# Fitting an antibody Fv to a TonB family protein

A surface that mixes greasy side chains with acids and bases poses a double problem: a binder must cover the nonpolar parts without stranding the charges between them. The helices, strands and loops of this site, on an energy transducer TonB family protein from Cystobacterineae, presented just such a mixture.

Target sequence: MWIPTLVLCVLSATAEVPVTPPVPLEAPPPVLPAHVPPPEIPATVLLRVTIDTAGEVSHVEVRQTAGVHFDRAAMAAAVKWRFQPARRGDVPIEVRVDVPVTFVPPVHGHHLETVEASGHGP

Starting Fv: VH: QVQLKESGPGILQPSQTLSLTCSFSGFSLAKNKVGASWIRQPSGKGLEWLAHIYFKDKKHYNPSLKSRLKISKDTSNNQVFLKITSVDTADTATYYCVQQLEDYWGQGTSVTVSS VL: DIVLTQSPGSLAVSLGQRATISCRASESFGDDDNLPLHWYQQKPGQPPKLLIYRVSDPDSGIPDRFSGSGSRTDFTLTINPVEADDVATYYCQQNDGTSQTFGAGTKLEIK

Here is the predicted structure of the unmutated complex.
């Protein structure tokens, strides 16, 4: 009993080159303007960030707003971020990734904001 | 203090090319990694978006005008430009340069296409 | 390709009363409450100024008597109470990052 033809068709349909995600290189934290008070409770902006084949941010849009000032500060930071680009095999590709940016009351250092953003990753 | 200043020819004739310059002061396009938009307003009428350029030179145009529009920038000189080819009287308007992230607007420059 | 239809084209309101301005989109922007629909105020002889960000969030320095609401295709700017300083034309605008569309404007006058 032979079933070789069906197996060959399935095998040919499953060949794909793996995609590796972008890796942050420089991601300076957002800075609120001096006239904007920090939030009383954590405020999160969800950004959609387009990372080009050179690993630079080419586009930023707001997917979930936290208000005009936090959105502005988050976008102003994100355009300055740099990454190792995403790749399909060895070839750099453009990708869009969703990045939460959380504003909290100030604490010593910037670790708390970074932890909040990474804690909401996929 | 942030200021955007538009400059243009004031008056031109049909079929000519309209060239506009926006100069930023008090705000660096290069340091903030941002671009700008052009928006126009005929006298007594509404606002019409024309084009946007991102810092990385990605460009978007109003589809109804796209064949006549060219946006560009010189971030080292803190300037954004717009060209409109083959103008006619419908292009008579006040032209605004806009940095929309921070909501910075110029005062506008008046352009009249004389028939 | 989104068309924004504002109504009314103009209105005259007595000082201290409520003004209501409508903006209707030709298609839905999406499911989120905070859509890329904004309101601008333009006083005579001045450039436009952002008034309400993403449906309902006032920009810095905007008085509490300005409010925005709406979802999907129907959006409203409310001015309550109307003051003399509010004489202006009001525009709704969508900005999805690839294109921008403005409503035709609503001119507010004081009776």
């Amino acid at each position: 009993m032979w079933i070789p033809t069906l197996v060959l068709c399935v095998l040919s349909a499953t060949a794909e080159v793996p995609v590796t995600p972008p890796v942050p290189l420089e991601a300076p934290p957002p800075v609120l303007p001096a006239h904007v008070p920090p939030p009383e409770i954590p405020a999160t902006v969800l950004l959609r960030v387009t990372i080009d084949t050179a690993g630079e941010v080419s586009h930023v849009e707001v997917r979930q707003t936290a208000g005009v000032h936090f959105d502005r500060a988050a976008m102003a930071a994100a355009v300055k971020w740099r990454f190792q680009p995403a790749r399909r095999g060895d070839v750099p590709i453009e990708v869009r990734v969703d990045v939460p940016v959380t504003f909290v009351p100030p604490v010593h250092g910037h670790h708390l904001e970074t932890v909040e953003a990474s804690g909401h990753g996929p | 203090q942030v200021q955007l200043k538009e400059s243009g020819p004031g008056i031109l004739q049909p079929s000519q090319t309209l060239s506009l310059t926006c100069s930023f002061s008090g705000f660096s396009l290069a340091k903030n990694k941002v671009g700008a938009s052009w928006i126009r307003q005929p006298s007594g009428k509404g606002l019409e978006w024309l084009a946007h350029i991102y810092f990385k030179d990605k460009k978007h145009y109003n589809p109804s005008l796209k064949s006549r529009l060219k946006i560009s920038k010189d971030t080292s000189n803190n300037q954004v430009f717009l060209k409109i080819t083959s103008v006619d009287t419908a292009d008579t308007a006040t032209y605004y340069c806009v940095q929309q992230l921070e909501d910075y607007w110029g005062q506008g420059t008046s352009v009249t296409v004389s028939s | 390709d989104i068309v924004l239809t504002q109504s009314p084209g103009s209105l005259a309101v007595s000082l201290g009363q409520r003004a209501t301005i409508s903006c209707r989109a030709s298609e839905s922007f999406g499911d989120d409450d905070n859509l890329p629909l904004h309101w601008y105020q333009q006083k005579p002889g001045q450039p436009p100024k952002l008034l309400i960000y993403r449906v309902s969030d006032p920009d810095s320095g905007i008085p509490d008597r300005f409010s925005g609401s709406g979802s999907r295709t129907d959006f409203t700017l409310t001015i309550n109470p109307v003051e003399a300083d509010d004489v202006a034309t009001y525009y709704c605008q969508q900005n999805d990052g690839t294109s921008q569309t403005f409503g035709a404007g609503t001119k507010l006058e004081i009776k």

All structures and effects described here were computed, and none was confirmed by experiment. The prefixes H: and L: mark the antibody's heavy and light chains, and unprefixed residues belong to the target. Numbering runs sequentially along each chain rather than following an antibody scheme.

## 1. H:Asn32Phe

H:Asn32, in CDR-H1, grazed Val79 and Lys80 on a target helix. The Phe variant was predicted to perform far worse than the starting design, which remained the running best. The ring only brushed Val79, so the contacts offered little explanation for so large a loss.

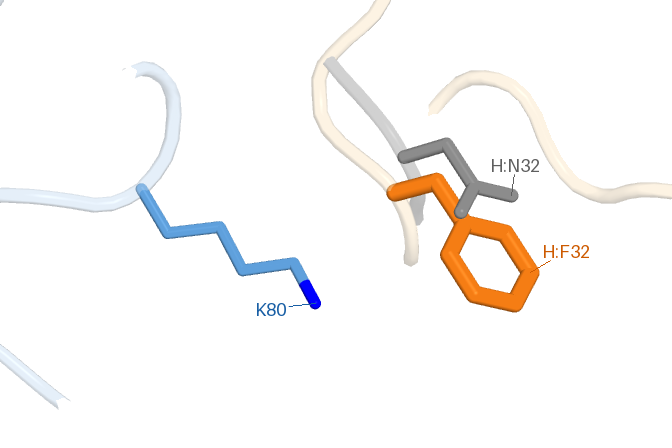
H:Asn32Phe near Lys80, with the old side chain in gray, the new one in orange and the target in blue. Here and below, any dashes link polar atoms that lie close in one sampled model; the discussion ignores those that don't recur across predictions.

## 2. L:Tyr53Ile

The framework residue L:Tyr53 lay against Gly67, Val68 and Asp71, hydrogen-bonding to the last. The computed verdict on Ile was a large loss. No reliable binding arrangement emerged, plausibly because Ile offered neither a flat ring nor a hydroxyl.

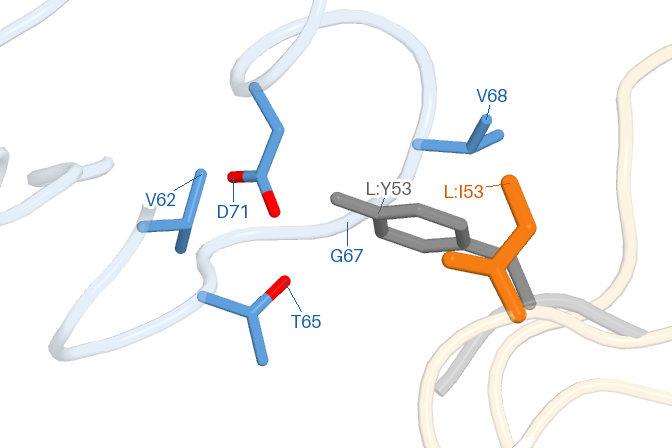
L:Tyr53Ile overlaid on the earlier pose, with Gly67, Val68 and Asp71.

## 3. L:Tyr53Thr, L:Asp57Tyr and L:Asp59Glu

A new substitution at L:Tyr53 came with two in CDR-L2, where L:Asp57 touched Gly67 and hydrogen-bonded to the Val68 backbone, and L:Asp59 formed a salt bridge with Arg72. Compared with the running best, this binder showed a large loss of predicted affinity. Its placement was uncertain. Removing the tyrosine might have sufficed, but the three effects could not be separated.

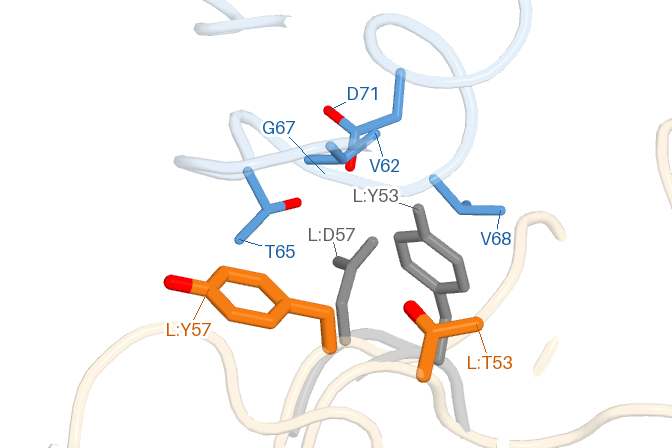
L:Tyr53Thr and L:Asp57Tyr overlaid on the earlier pose, with Gly67, Val68 and Asp71.

## 4. L:Tyr53Asp

Here an acid replaced the tyrosine that bonded to Asp71. The variant performed far worse than the running best in the prediction, with no dependable pose. Asp might have repelled Asp71, but uncharged Ile had also fared badly, suggesting that the loss of tyrosine itself mattered.

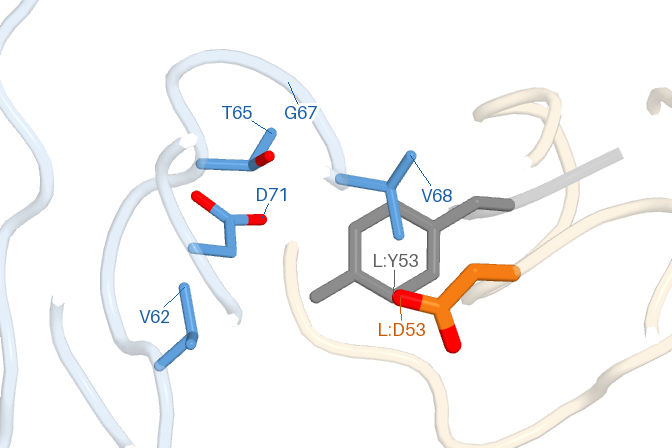
L:Tyr53Asp with Gly67, Val68 and Asp71.

## 5. L:Asp32Ser, L:Asp59Tyr and L:Gly97His

L:Asp32 in CDR-L1 had no consistent partner, L:Asp59 paired with Arg72, and L:Gly97 in CDR-L3 skimmed His59. The computed verdict was a loss.

L:Ser32 also lacked a partner. L:Tyr59 touched Val68 and hydrogen-bonded to Arg72, while L:His97 met His59 and hydrogen-bonded to Glu61. These additions perhaps failed to repay the lost salt bridge, though no substitution was tested alone.

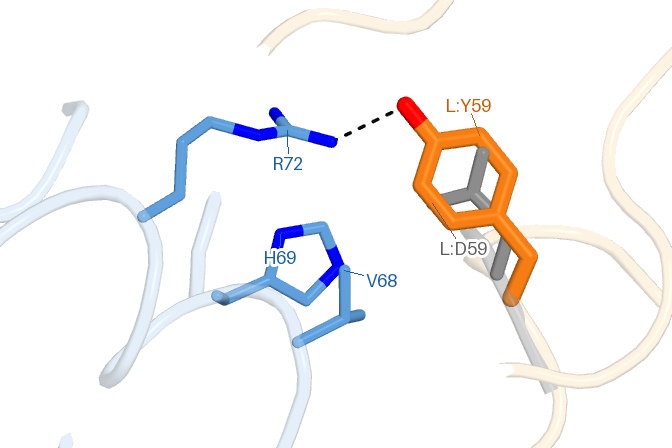
L:Asp59Tyr with Val68, His69 and Arg72.

## 6. H:Lys33Ser

H:Lys33, in CDR-H1, rested against Val79 and Lys80. The binder carrying Ser showed lower predicted affinity than the running best. Ser made no lasting contact and was probably too short to replace lysine's hydrocarbon stem. A salt bridge appeared between L:Arg54 and Asp71 but did not offset the loss.

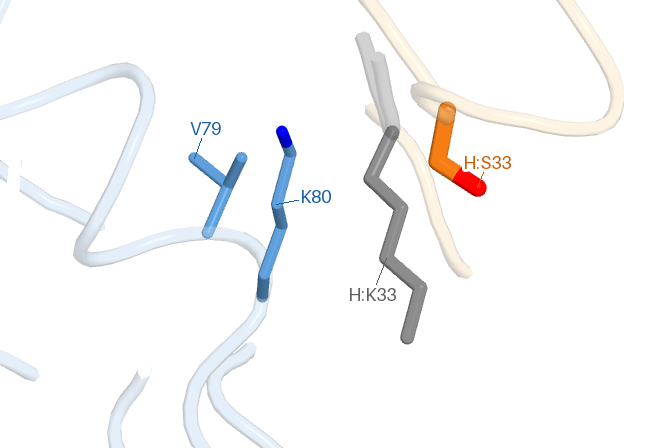
H:Lys33Ser with Val79 and Lys80.

## 7. H:Tyr54Trp, H:Lys56Arg and L:Asn34Ser

In CDR-H2, H:Tyr54 lay against His59 and hydrogen-bonded to it, while H:Lys56 touched Ser58 and formed a salt bridge with Glu56. L:Asn34, in CDR-L1, had no regular contact. The variant was predicted to perform better and became the running best.

H:Trp54 spread across Ser58, His59 and Val60. H:Arg56 formed a salt bridge with Asp52 while still touching Glu56 and Ser58. L:Ser34 contacted Gln64 and hydrogen-bonded to the Arg63 backbone. Broader coverage of the strand, arginine's longer reach or the new hydrogen bond could each have contributed.

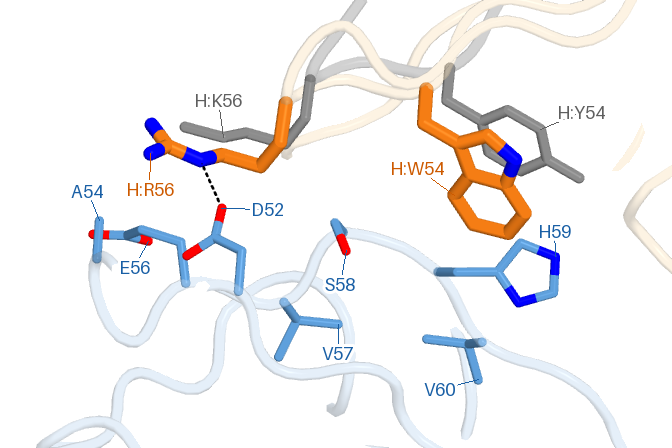
H:Lys56Arg and H:Tyr54Trp with Asp52, Glu56, Ser58, His59 and Val60.

## 8. H:Lys58Gln, H:Leu101Asn and L:Arg54Ile

H:Lys58, in CDR-H2, lightly touched Thr50, Ser58, His59 and Glu94. H:Leu101, in CDR-H3, nestled against Arg72, Met75 and Ala76, with a backbone hydrogen bond to Arg72. L:Arg54, in CDR-L2, contacted Val62 and Thr65 and bonded to the Val62 backbone.

The computed verdict was a large loss, and the complex could not be modelled with confidence. Polar Asn seemed ill suited to the greasy patch around Met75, but either accompanying change could also have been responsible.

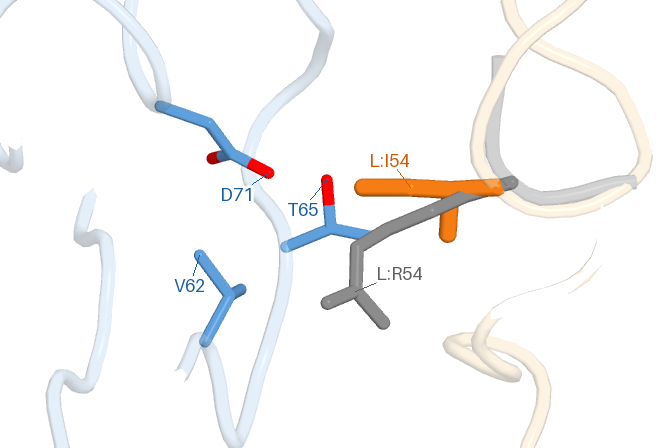
L:Arg54Ile overlaid on the earlier pose, with Val62, Thr65 and Asp71.

## 9. L:Asp59Glu

This substitution from step 3 was now tried alone, lengthening the acid that paired with Arg72. The binder gained predicted affinity and became the running best.

Glu kept the salt bridge, perhaps with better geometry thanks to its extra methylene, and L:Arg54 gained one with Asp71. A useful substitution could evidently sit unnoticed in a losing combination.

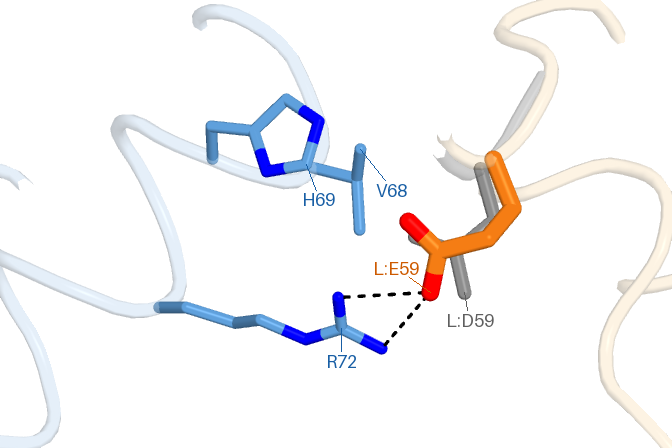
L:Asp59Glu with Val68, His69 and Arg72.

## 10. H:Asn32Tyr, H:Leu101Val and L:Tyr53Gly

H:Asn32 bordered Val79 and Lys80, H:Leu101 covered the Met75 patch, and L:Tyr53 bonded to Asp71. The variant was predicted to perform far worse than the running best, and its pose was unresolved. A ring at H:32 and removal of L:Tyr53 had each been costly before, so little could be inferred about the shorter Val.

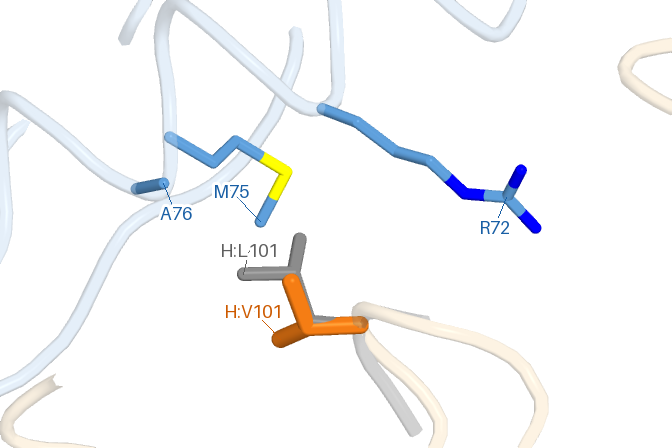
H:Leu101Val overlaid on the earlier pose, with Arg72, Met75 and Ala76.

## 11. H:Trp54Phe, H:Lys58Arg and L:Arg54Gly

H:Trp54 covered Ser58 through Val60, with H:Lys58 loosely alongside. L:Arg54 touched Val62 and Thr65 and paired with Asp71. The computed verdict was a large loss, without a trustworthy pose. The smaller ring and missing L:Arg54 side chain probably reduced coverage, though the cause was not isolated.

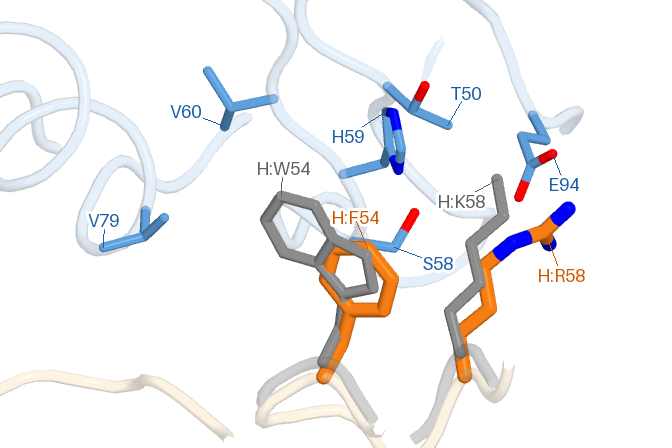
H:Lys58Arg and H:Trp54Phe overlaid on the earlier pose, with Ser58, His59, Val60 and Glu94.

## 12. L:Ser60His

L:Ser60, in CDR-L2, hydrogen-bonded to His69. The binder carrying His showed about the same predicted affinity as the running best and was not carried forward. The new ring leaned on His35 instead, apparently trading one contact for another of similar worth.

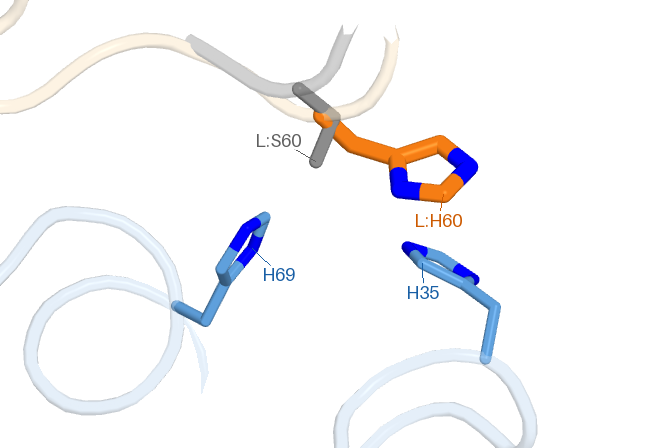
L:Ser60His with His35 and His69.

## 13. L:Asp33Tyr

L:Asp33, in CDR-L1, made glancing contact with Arg63, Gln64 and Thr65. The Tyr variant was predicted to perform far worse than the running best. Its ring settled against Gln64, and the salt bridge between L:Arg54 and Asp71 disappeared. The acid might have helped organize nearby side chains, but the contacts did not fully explain the drop.

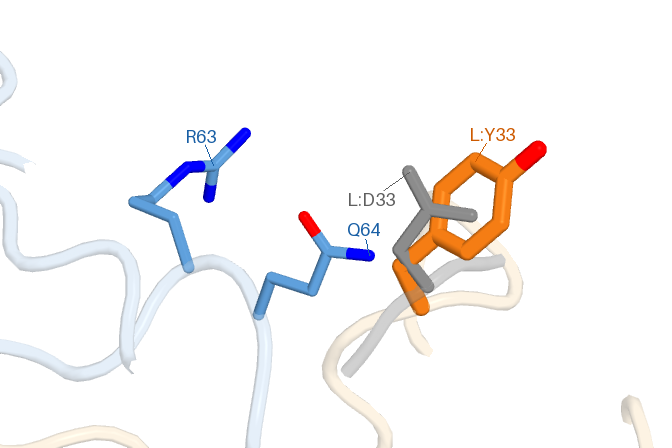
L:Asp33Tyr with Arg63 and Gln64.

## 14. H:Glu102Tyr

H:Glu102, in CDR-H3, only just reached Arg72. The computed verdict on Tyr was a gain, making this variant the running best. The ring lay against Arg72. Aromatic faces suit arginine's flat guanidinium group and aliphatic stem, and this contact was probably worth more than an acid that formed no salt bridge.

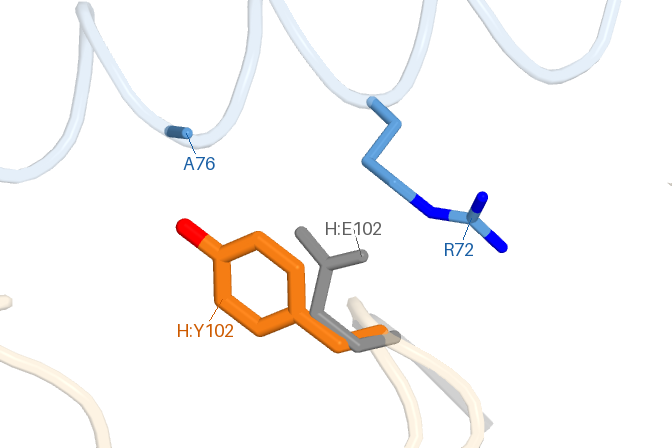
H:Glu102Tyr with Arg72 and Ala76.

## 15. H:Lys33Gly, H:Trp54Tyr and L:Tyr53Leu

H:Lys33 now touched Val79 and paired with Glu56, H:Trp54 covered His59 and Val60, and L:Tyr53 retained its bond to Asp71. Compared with the running best, this binder showed a large loss of predicted affinity.

The pose shifted. H:Gly33 merely grazed Val79 and Lys80, L:Leu53 scarcely met Val68, and H:Tyr54 bonded to the Ser58 backbone. H:Arg56 swapped its Asp52 salt bridge for one with Glu56 and came close to the like-charged Arg82. Weakening several anchors together probably let the Fv slide.

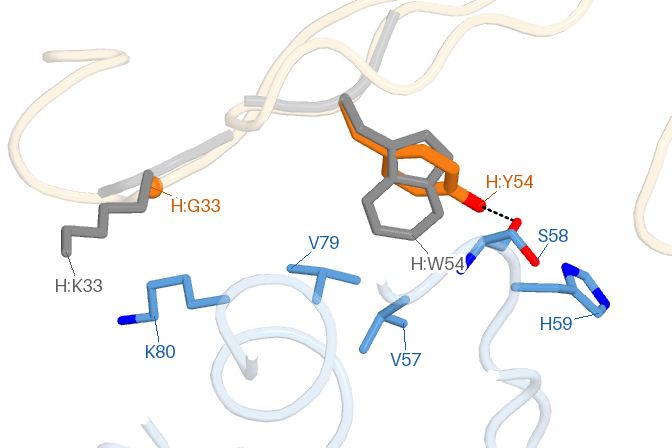
H:Trp54Tyr and H:Lys33Gly, with the old binder overlaid on the new pose, near Ser58, His59, Val79 and Lys80.

## What the predictions favored

The overall best came from step 14 and carried H:Tyr54Trp, H:Lys56Arg, H:Glu102Tyr, L:Asn34Ser and L:Asp59Glu. It was predicted to bind far better than the starting Fv, with a confidently modelled interface.

Final Fv: VH: QVQLKESGPGILQPSQTLSLTCSFSGFSLAKNKVGASWIRQPSGKGLEWLAHIWFRDKKHYNPSLKSRLKISKDTSNNQVFLKITSVDTADTATYYCVQQLYDYWGQGTSVTVSS VL: DIVLTQSPGSLAVSLGQRATISCRASESFGDDDSLPLHWYQQKPGQPPKLLIYRVSDPESGIPDRFSGSGSRTDFTLTINPVEADDVATYYCQQNDGTSQTFGAGTKLEIK

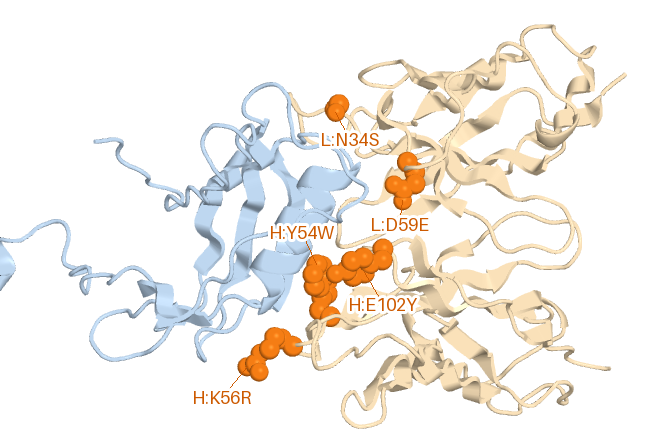
The final complex, with the target in pale blue, the binder in pale orange and substituted side chains as orange spheres.

On the helical side, the predictions favored tyrosine at L:53, covering Gly67 and Val68 while bonding to Asp71. Arg72 was best served by a long acid at L:59, an aromatic ring at H:102 and the backbone of H:Leu101, whose nonpolar side chain covered Met75 and Ala76. L:Asp57 and L:Ser60 added hydrogen bonds nearby, and L:60 also tolerated His.

Along the strand and its neighboring loop, the favored design placed a broad ring at H:54 over His59 and Val60, and long basic side chains at H:56 and H:33 toward Asp52 and Glu56. L:Arg54 covered Val62 and Thr65, although it was replaced only in combinations.

The predictions argued against replacing L:Tyr53, shortening H:Lys33, or putting aromatic rings at H:32 or L:33. A lightly engaged position was not necessarily free space, and a new contact did not guarantee a predicted gain.